Researcher: How does a small protein grip a surface where greasy side chains lie beside charged ones? This site on the corrinoid adenosyltransferase from Candidatus Berkelbacteria is mostly helical, and covering its nonpolar parts risks stripping water from the neighbouring acids and arginines.

The target sequence is: MAVIYTKAGDKGKAKGFRGNAKLKNDIVFEALGTVDELSASLGLSRVSSASLRVREIIEQIQKDLIGLSALLAGSENRSNNIAGRIKQMEEVIDKIKDEIKIESKFILSGENFSSSYLHLSRTICRRAERRIVELAEQDSGANILIPYFNRLSDLLFALALFSSQRISL

The starting minibinder is: HRRRFRFFFNLDDPEERRDLRRGARFLRRLLKEYDDGDDDDDDDDLDDELLRKVARYSRRFLEFYEENLQ

Structure prediction before any mutation:
Amino acid sequence: MAVIYTKAGDKGKAKGFRGNAKLKNDIVFEALGTVDELSASLGLSRVSSASLRVREIIEQIQKDLIGLSALLAGSENRSNNIAGRIKQMEEVIDKIKDEIKIESKFILSGENFSSSYLHLSRTICRRAERRIVELAEQDSGANILIPYFNRLSDLLFALALFSSQRISL
Amino acid sequence: HRRRFRFFFNLDDPEERRDLRRGARFLRRLLKEYDDGDDDDDDDDLDDELLRKVARYSRRFLEFYEENLQ
């Protein structure tokens, strides 16, 4: 097997066999960048939300993402309570769905600043999940992250709807 | 008279200032991609309407940020 070695590889990427190590690092780099974009978009929604409840939910998500980014970057596994956070998000989704049904008789199309960035955040979240699925194909340790981003996409959709429905009667 | 934007943050909190800076950097990049008309890949879907709204709101946020936080 030919060893392809470049000076760019000395910057912490490729050092041996052509293939998996370089491809995996490229996937991780893209996943980290996508998670950073997700956090930035969520921050814009958070600072523009009139709802303390929404701001607190988003703040906790941003804290989750710091820990998950560290895992993606190869930080040693500190026990992240991923399963517990998924369960908490499911509870929030269920509660919001009940509240939306109560208030959803006549809603204006949501267009406020916060709901727009929540919709954008959902699309970025789905892109992050796709990158993590790709990573899991080469590193099964990443599989534990997939359910988190899948559920987060559902939560962001619910929050966007909730934020849209809280405008005038 | 002027249109009102309401932002809910604590400028005395360094973490919020950092988060806003990240947001501003993200929006500058997003608007650049939008203005450059990079249309053949990522402007499918209904996302065109969302992107128009996001672009409009992003310009307003950056005006606020540059006038008050930078």

Modeller: Every structure and outcome here is a computed prediction, with no assay measurement behind it. Each step is compared with the working design, meaning the best so far.

Researcher: What does R22Y do, in the binder's second helix?

Modeller: It ranks worse. R22 forms a salt bridge with target D36 and a hydrogen bond to target S39, whereas tyrosine only grazes target A40. Losing those polar links is the likely cost, though binder E15 also comes near the like charge of target E59.

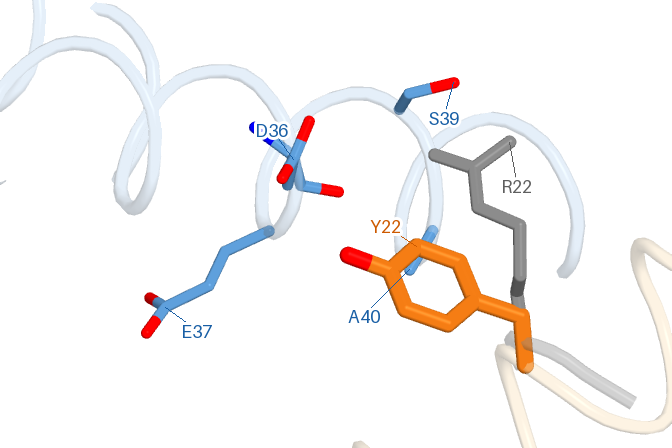
R22Y, with the old side chain gray, the new one orange, and target D36, E37, S39 and A40 blue. The close-ups each come from a single predicted structure, whose polar contacts are dashed; the discussion ignores those that don't recur across predictions.

Researcher: And L27F, further along that helix?

Modeller: The calculation strongly disfavors it. L27 rests against target L44 and Y117, and with phenylalanine the binder has no reliable placement. The ring may be too bulky for the space leucine fills.

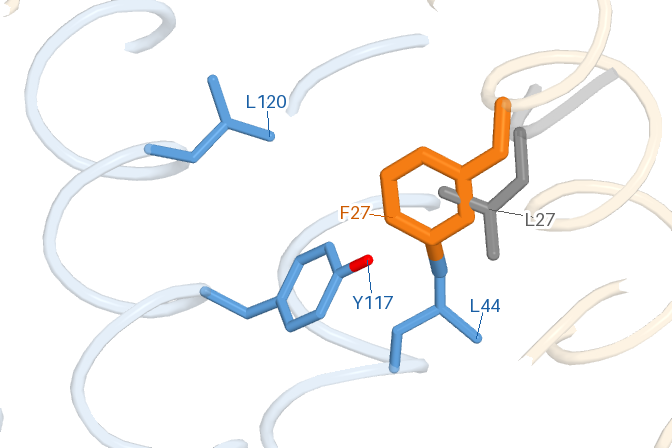
L27F beside target L44, Y117 and L120.

Researcher: What about L30E, about a turn later?

Modeller: It ranks far worse. L30 only brushes target L120, so its contacts hardly explain the drop, and the variant's position is uncertain. A charge here might disturb the binder's own packing or sit poorly beside nonpolar surface.

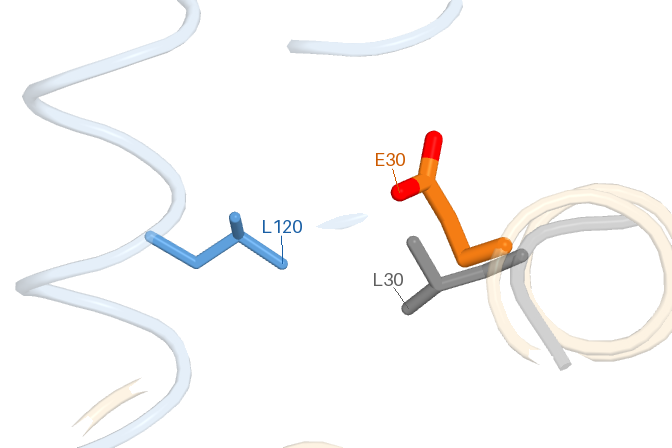
L30E near target L120.

Researcher: How does L27Y fare?

Modeller: The modelled interaction gets much weaker. Leucine's fit against target L44 and Y117 gives way to an unresolved arrangement. Both aromatic replacements fare badly, which points to size or shape more than to tyrosine's hydroxyl.

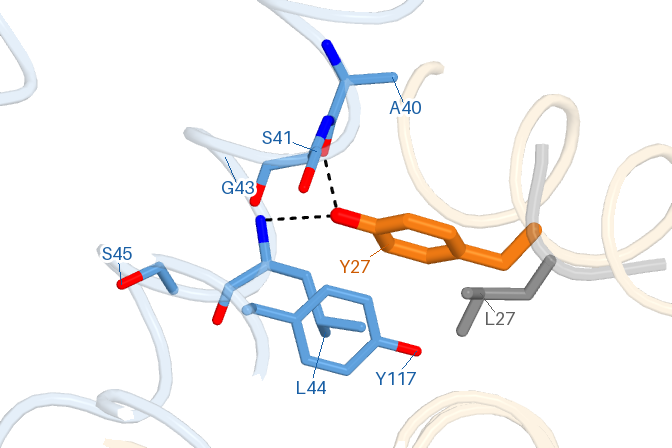
L27Y among target A40, S41, G43, L44, S45 and Y117.

Researcher: Suppose F8V in the first helix comes with R29Y in the second?

Modeller: The pair is disfavored. F8 lies against target S48, S49, A50 and R55, with a backbone hydrogen bond to target V47, while R29 pairs with target E37. Valine offers less surface and tyrosine has no positive charge, but no dependable pose emerges, and either replacement could be responsible.

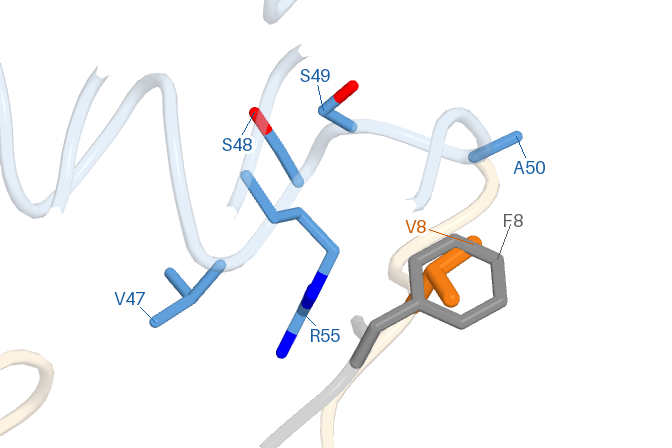
F8V with target V47, S48, S49, A50 and R55.

Researcher: What happens with F26W, in the second helix?

Modeller: The modelled interface deteriorates. Tryptophan keeps phenylalanine's contacts with target E37, A40, S41, L44 and L120, and adds I124. However, binder R29 loses its salt bridge to target E37, and binder Y57 its hydrogen bond to the target E111 backbone. The larger ring may shift the binder enough to break them.

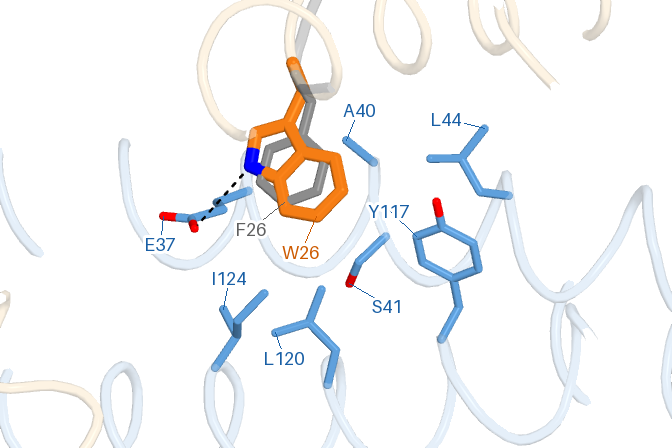
F26W among target E37, A40, S41, L44, L120 and I124.

Researcher: And L20F in the second helix, with Y57K in the third?

Modeller: Together they rank worse. L20 touches target V47, while Y57 lies against target N112, F113 and S116 and bonds to the E111 backbone. Lysine would lack that flat packing face, but the new complex is too uncertain to read, and this step isolates neither replacement.

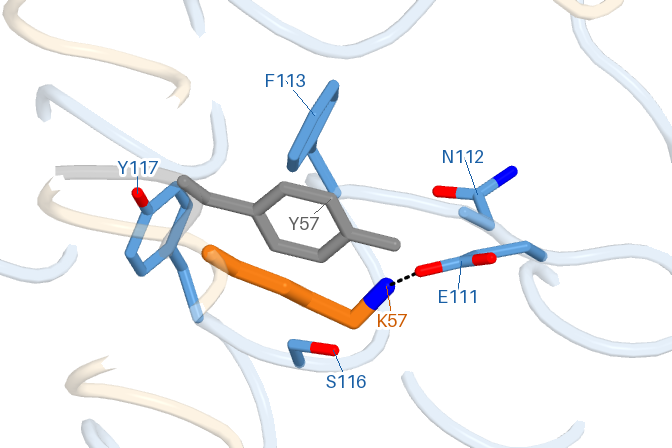
Y57K with target E111, N112, F113, S116 and Y117.

Researcher: What does R22H give?

Modeller: The ranking is essentially unchanged, so arginine stays. Histidine trades the salt bridge for a hydrogen bond to target D36 and nestles against D36, S39 and A40. Unlike tyrosine, it keeps a polar link to the acid, which may be enough.

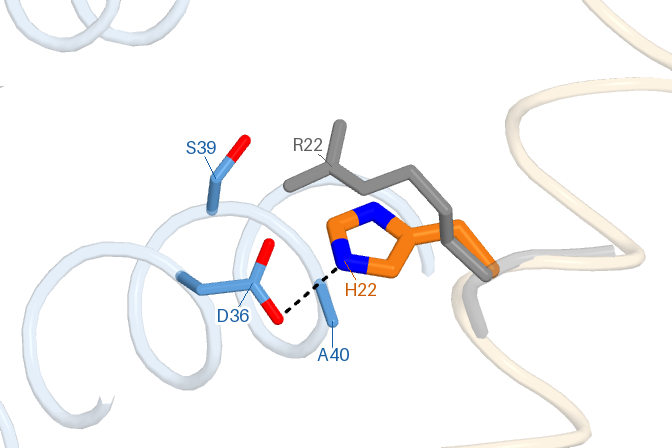
R22H beside target D36, S39 and A40.

Researcher: How about R6L in the first helix, together with R22K?

Modeller: The modelled interaction holds about level, and neither is kept. Binder position 6 only skims target V47 and S48 with either side chain. K22 loses the hydrogen bond to target S39 but preserves the salt bridge to D36, again suggesting that the acid is the partner that matters.

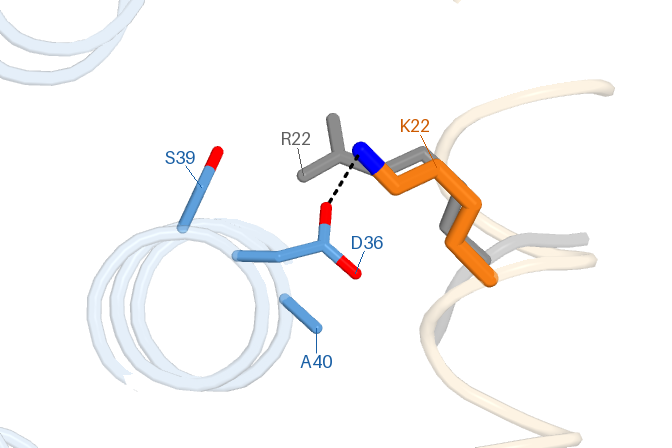
R22K beside target D36, S39 and A40.

Researcher: What comes of combining L27Y and Y57Q?

Modeller: That is heavily disfavored. The original residues cover target L44, Y117 and the region around F113, and the variant cannot be placed with confidence. L27Y alone already causes a large drop, so this says little about glutamine.

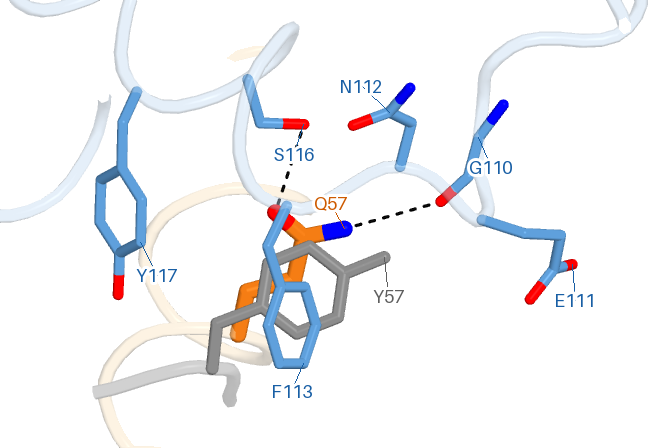
Y57Q with target E111, N112, F113, S116 and Y117.

Researcher: And V54I, in the third helix?

Modeller: The modelled interface improves, and V54I enters the working design. Valine touches target S116 and Y117, while isoleucine touches S116 and reaches L120. Its extra carbon plausibly fills nonpolar space without changing the branching near the backbone. Elsewhere, binder L46 meets target T123, and binder R22 loses its bond to target S39.

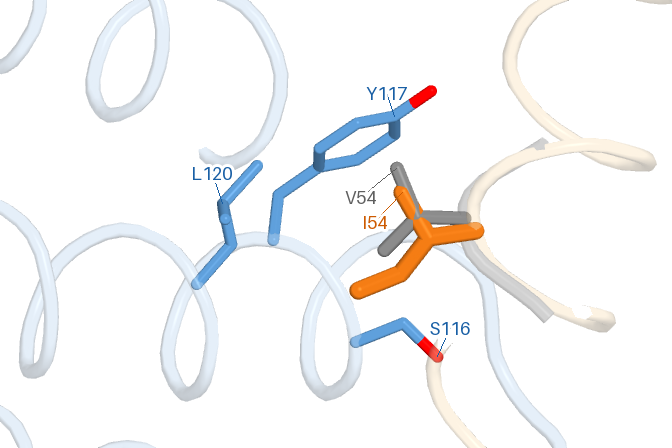
V54I against target S116, Y117 and L120.

Researcher: What about D19V in the second helix, with D45Q in the loop after it?

Modeller: The modelled interaction gets much stronger, and both are carried forward. D19 gives up a salt bridge with target R46, and valine settles against target G43 and V47. D45 gives up one with target R126, and glutamine finds no lasting partner.

The surroundings adjust too. Binder F9 gains target S48, binder E16 gains target V47, and binder R22 recovers its bond to target S39, while binder F7 leaves target V47, S48 and F113. Glycine has no side chain, so the target may offer a shallow hollow that suits valine, but the credit cannot be divided between the replacements.

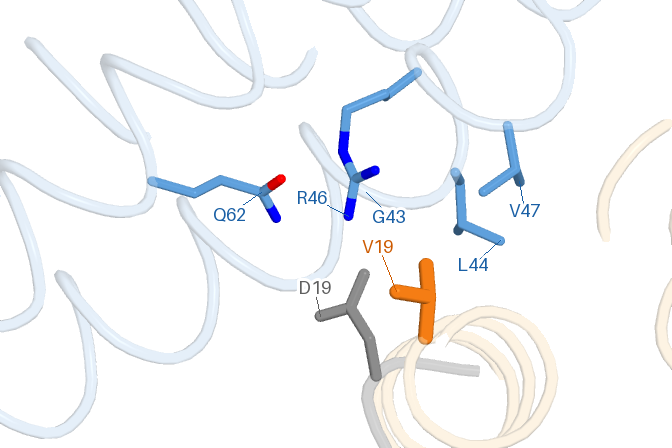
D19V with target G43, L44, R46, V47 and Q62.

Researcher: How does F8Y fare on that working design?

Modeller: It ranks far worse. F8 now touches target S48 and S49, and tyrosine adds A50, R55 and a backbone hydrogen bond to V47. Binder F7 returns to the target, but binder F9 loses target S48, and binder E16 and V19 lose target V47. The local gains seem to come at the expense of a better overall seating.

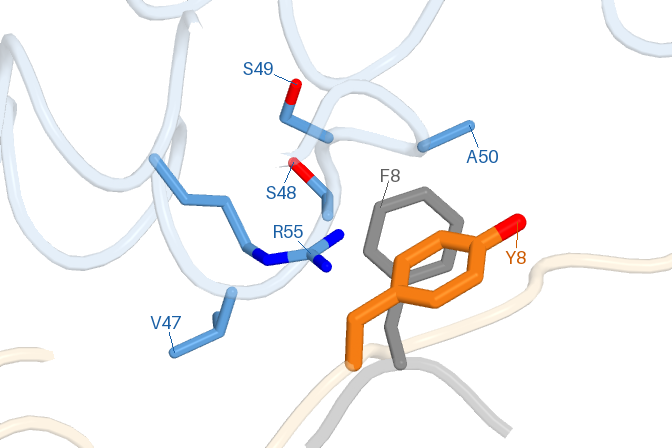
F8Y, with the old binder laid onto the new pose, beside target V47, S48, S49, A50 and R55.

Researcher: What is the effect of F26L?

Modeller: The modelled interface deteriorates sharply. Leucine keeps target E37, A40 and S41 but misses L120 and I124, which phenylalanine reaches, and binder E16 and V19 again come off target V47. Given the tryptophan result, phenylalanine appears sized to span both target helices without disturbing its neighbours.

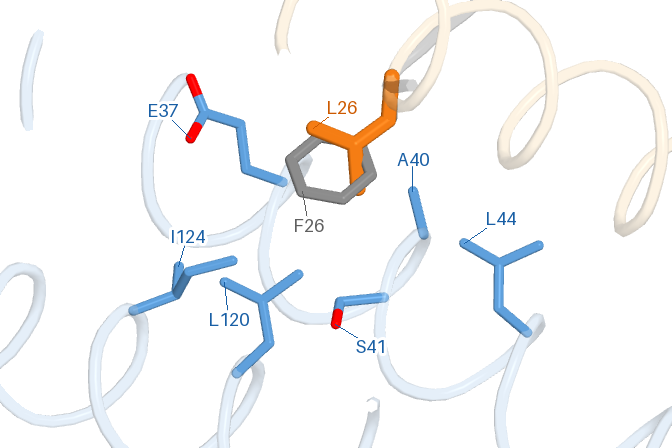
F26L among target E37, A40, S41, L44, L120 and I124.

Researcher: And F5L in the first helix, with K53E in the third?

Modeller: The calculation disfavors the pair. Leucine still meets target F113, as F5 does. K53 donates a hydrogen bond to the target E111 backbone, whereas glutamate cannot and only grazes target S116. Binder Y57 also slips off target Y117. The lost donor is a plausible cause, although F5L may contribute.

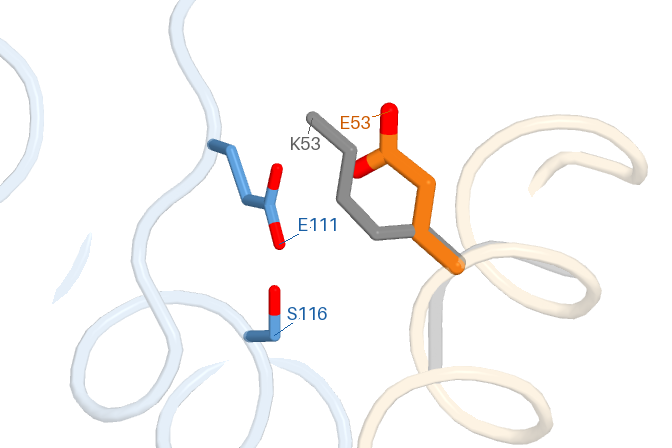
K53E near target E111 and S116.

Researcher: What does L20Y do?

Modeller: The modelled interaction gets weaker. L20 now makes only a glancing contact with target V47, while tyrosine sits against it, and binder F7 regains target S48 and F113. These added contacts do not explain the decline.

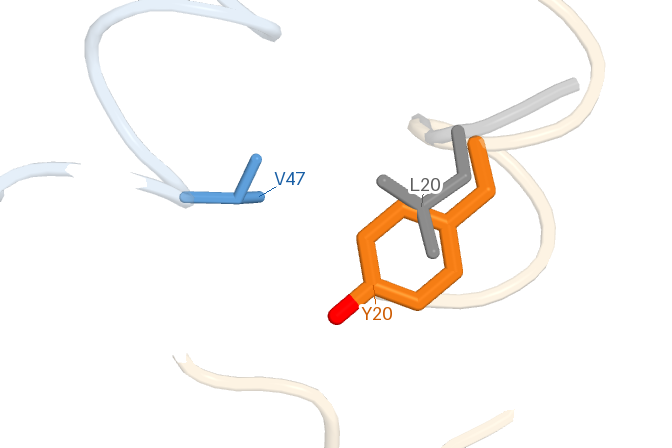
L20Y beside target V47.

Researcher: And V19F?

Modeller: It ranks much worse. Phenylalanine touches target G43 and V47, as valine does, but other links break: binder F9 to target S48, binder E16 to target V47, and binder R22 to target S39. The ring probably props the second helix away from the surface.

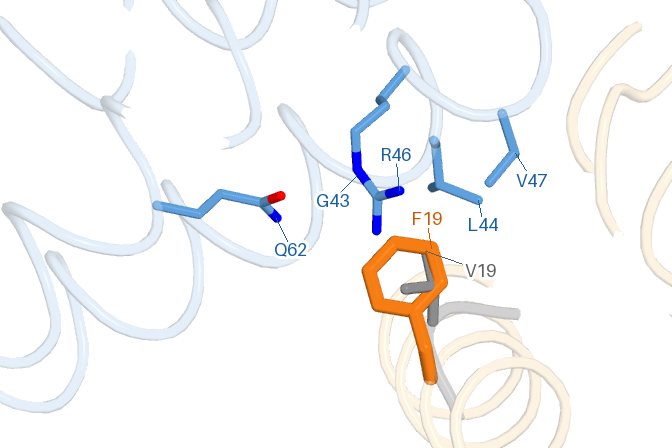
V19F with target G43, L44, R46, V47 and Q62.

Researcher: Which design comes out best overall?

Modeller: The one carrying D19V, D45Q and V54I. It ranks far better than the start, and its interface is predicted with confidence.

Its sequence is: HRRRFRFFFNLDDPEERRVLRRGARFLRRLLKEYDDGDDDDDDDQLDDELLRKIARYSRRFLEFYEENLQ

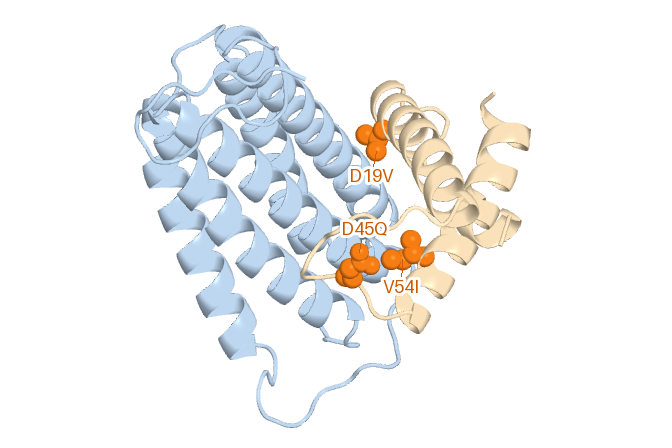
The whole final complex, with the target pale blue, the binder pale orange, and the changed side chains V19, Q45 and I54 as orange spheres.

Researcher: So what does this target want from a binder?

Modeller: The predictions favor closely sized nonpolar side chains at the centre. On the binder, that means phenylalanine at 26 reaching target L120 and I124, leucine at 27 against target L44 and Y117, and isoleucine at 54 against target S116, Y117 and L120. A compact valine at 19, over target G43 and V47, is favored in combination with glutamine at 45. Binder F5, Y57 and F61 surround target F113, though no step isolates their contributions.

Around that centre, the predictions favor a polar partner for target D36 at binder position 22, where arginine, lysine and histidine do about equally well. The best model also pairs binder R29 with target E37, binder K53 with the target E111 backbone, binder D42 with target R127 and R130, and binder D44 with target R126.

The calculation disfavors a negative charge at binder position 30, either leucine or tryptophan at 26, tyrosine at 8, 20 or 22, and aromatic bulk at 19 or 27. It rewards a side chain that fits while preserving the surrounding interface more than one that simply touches more of the target.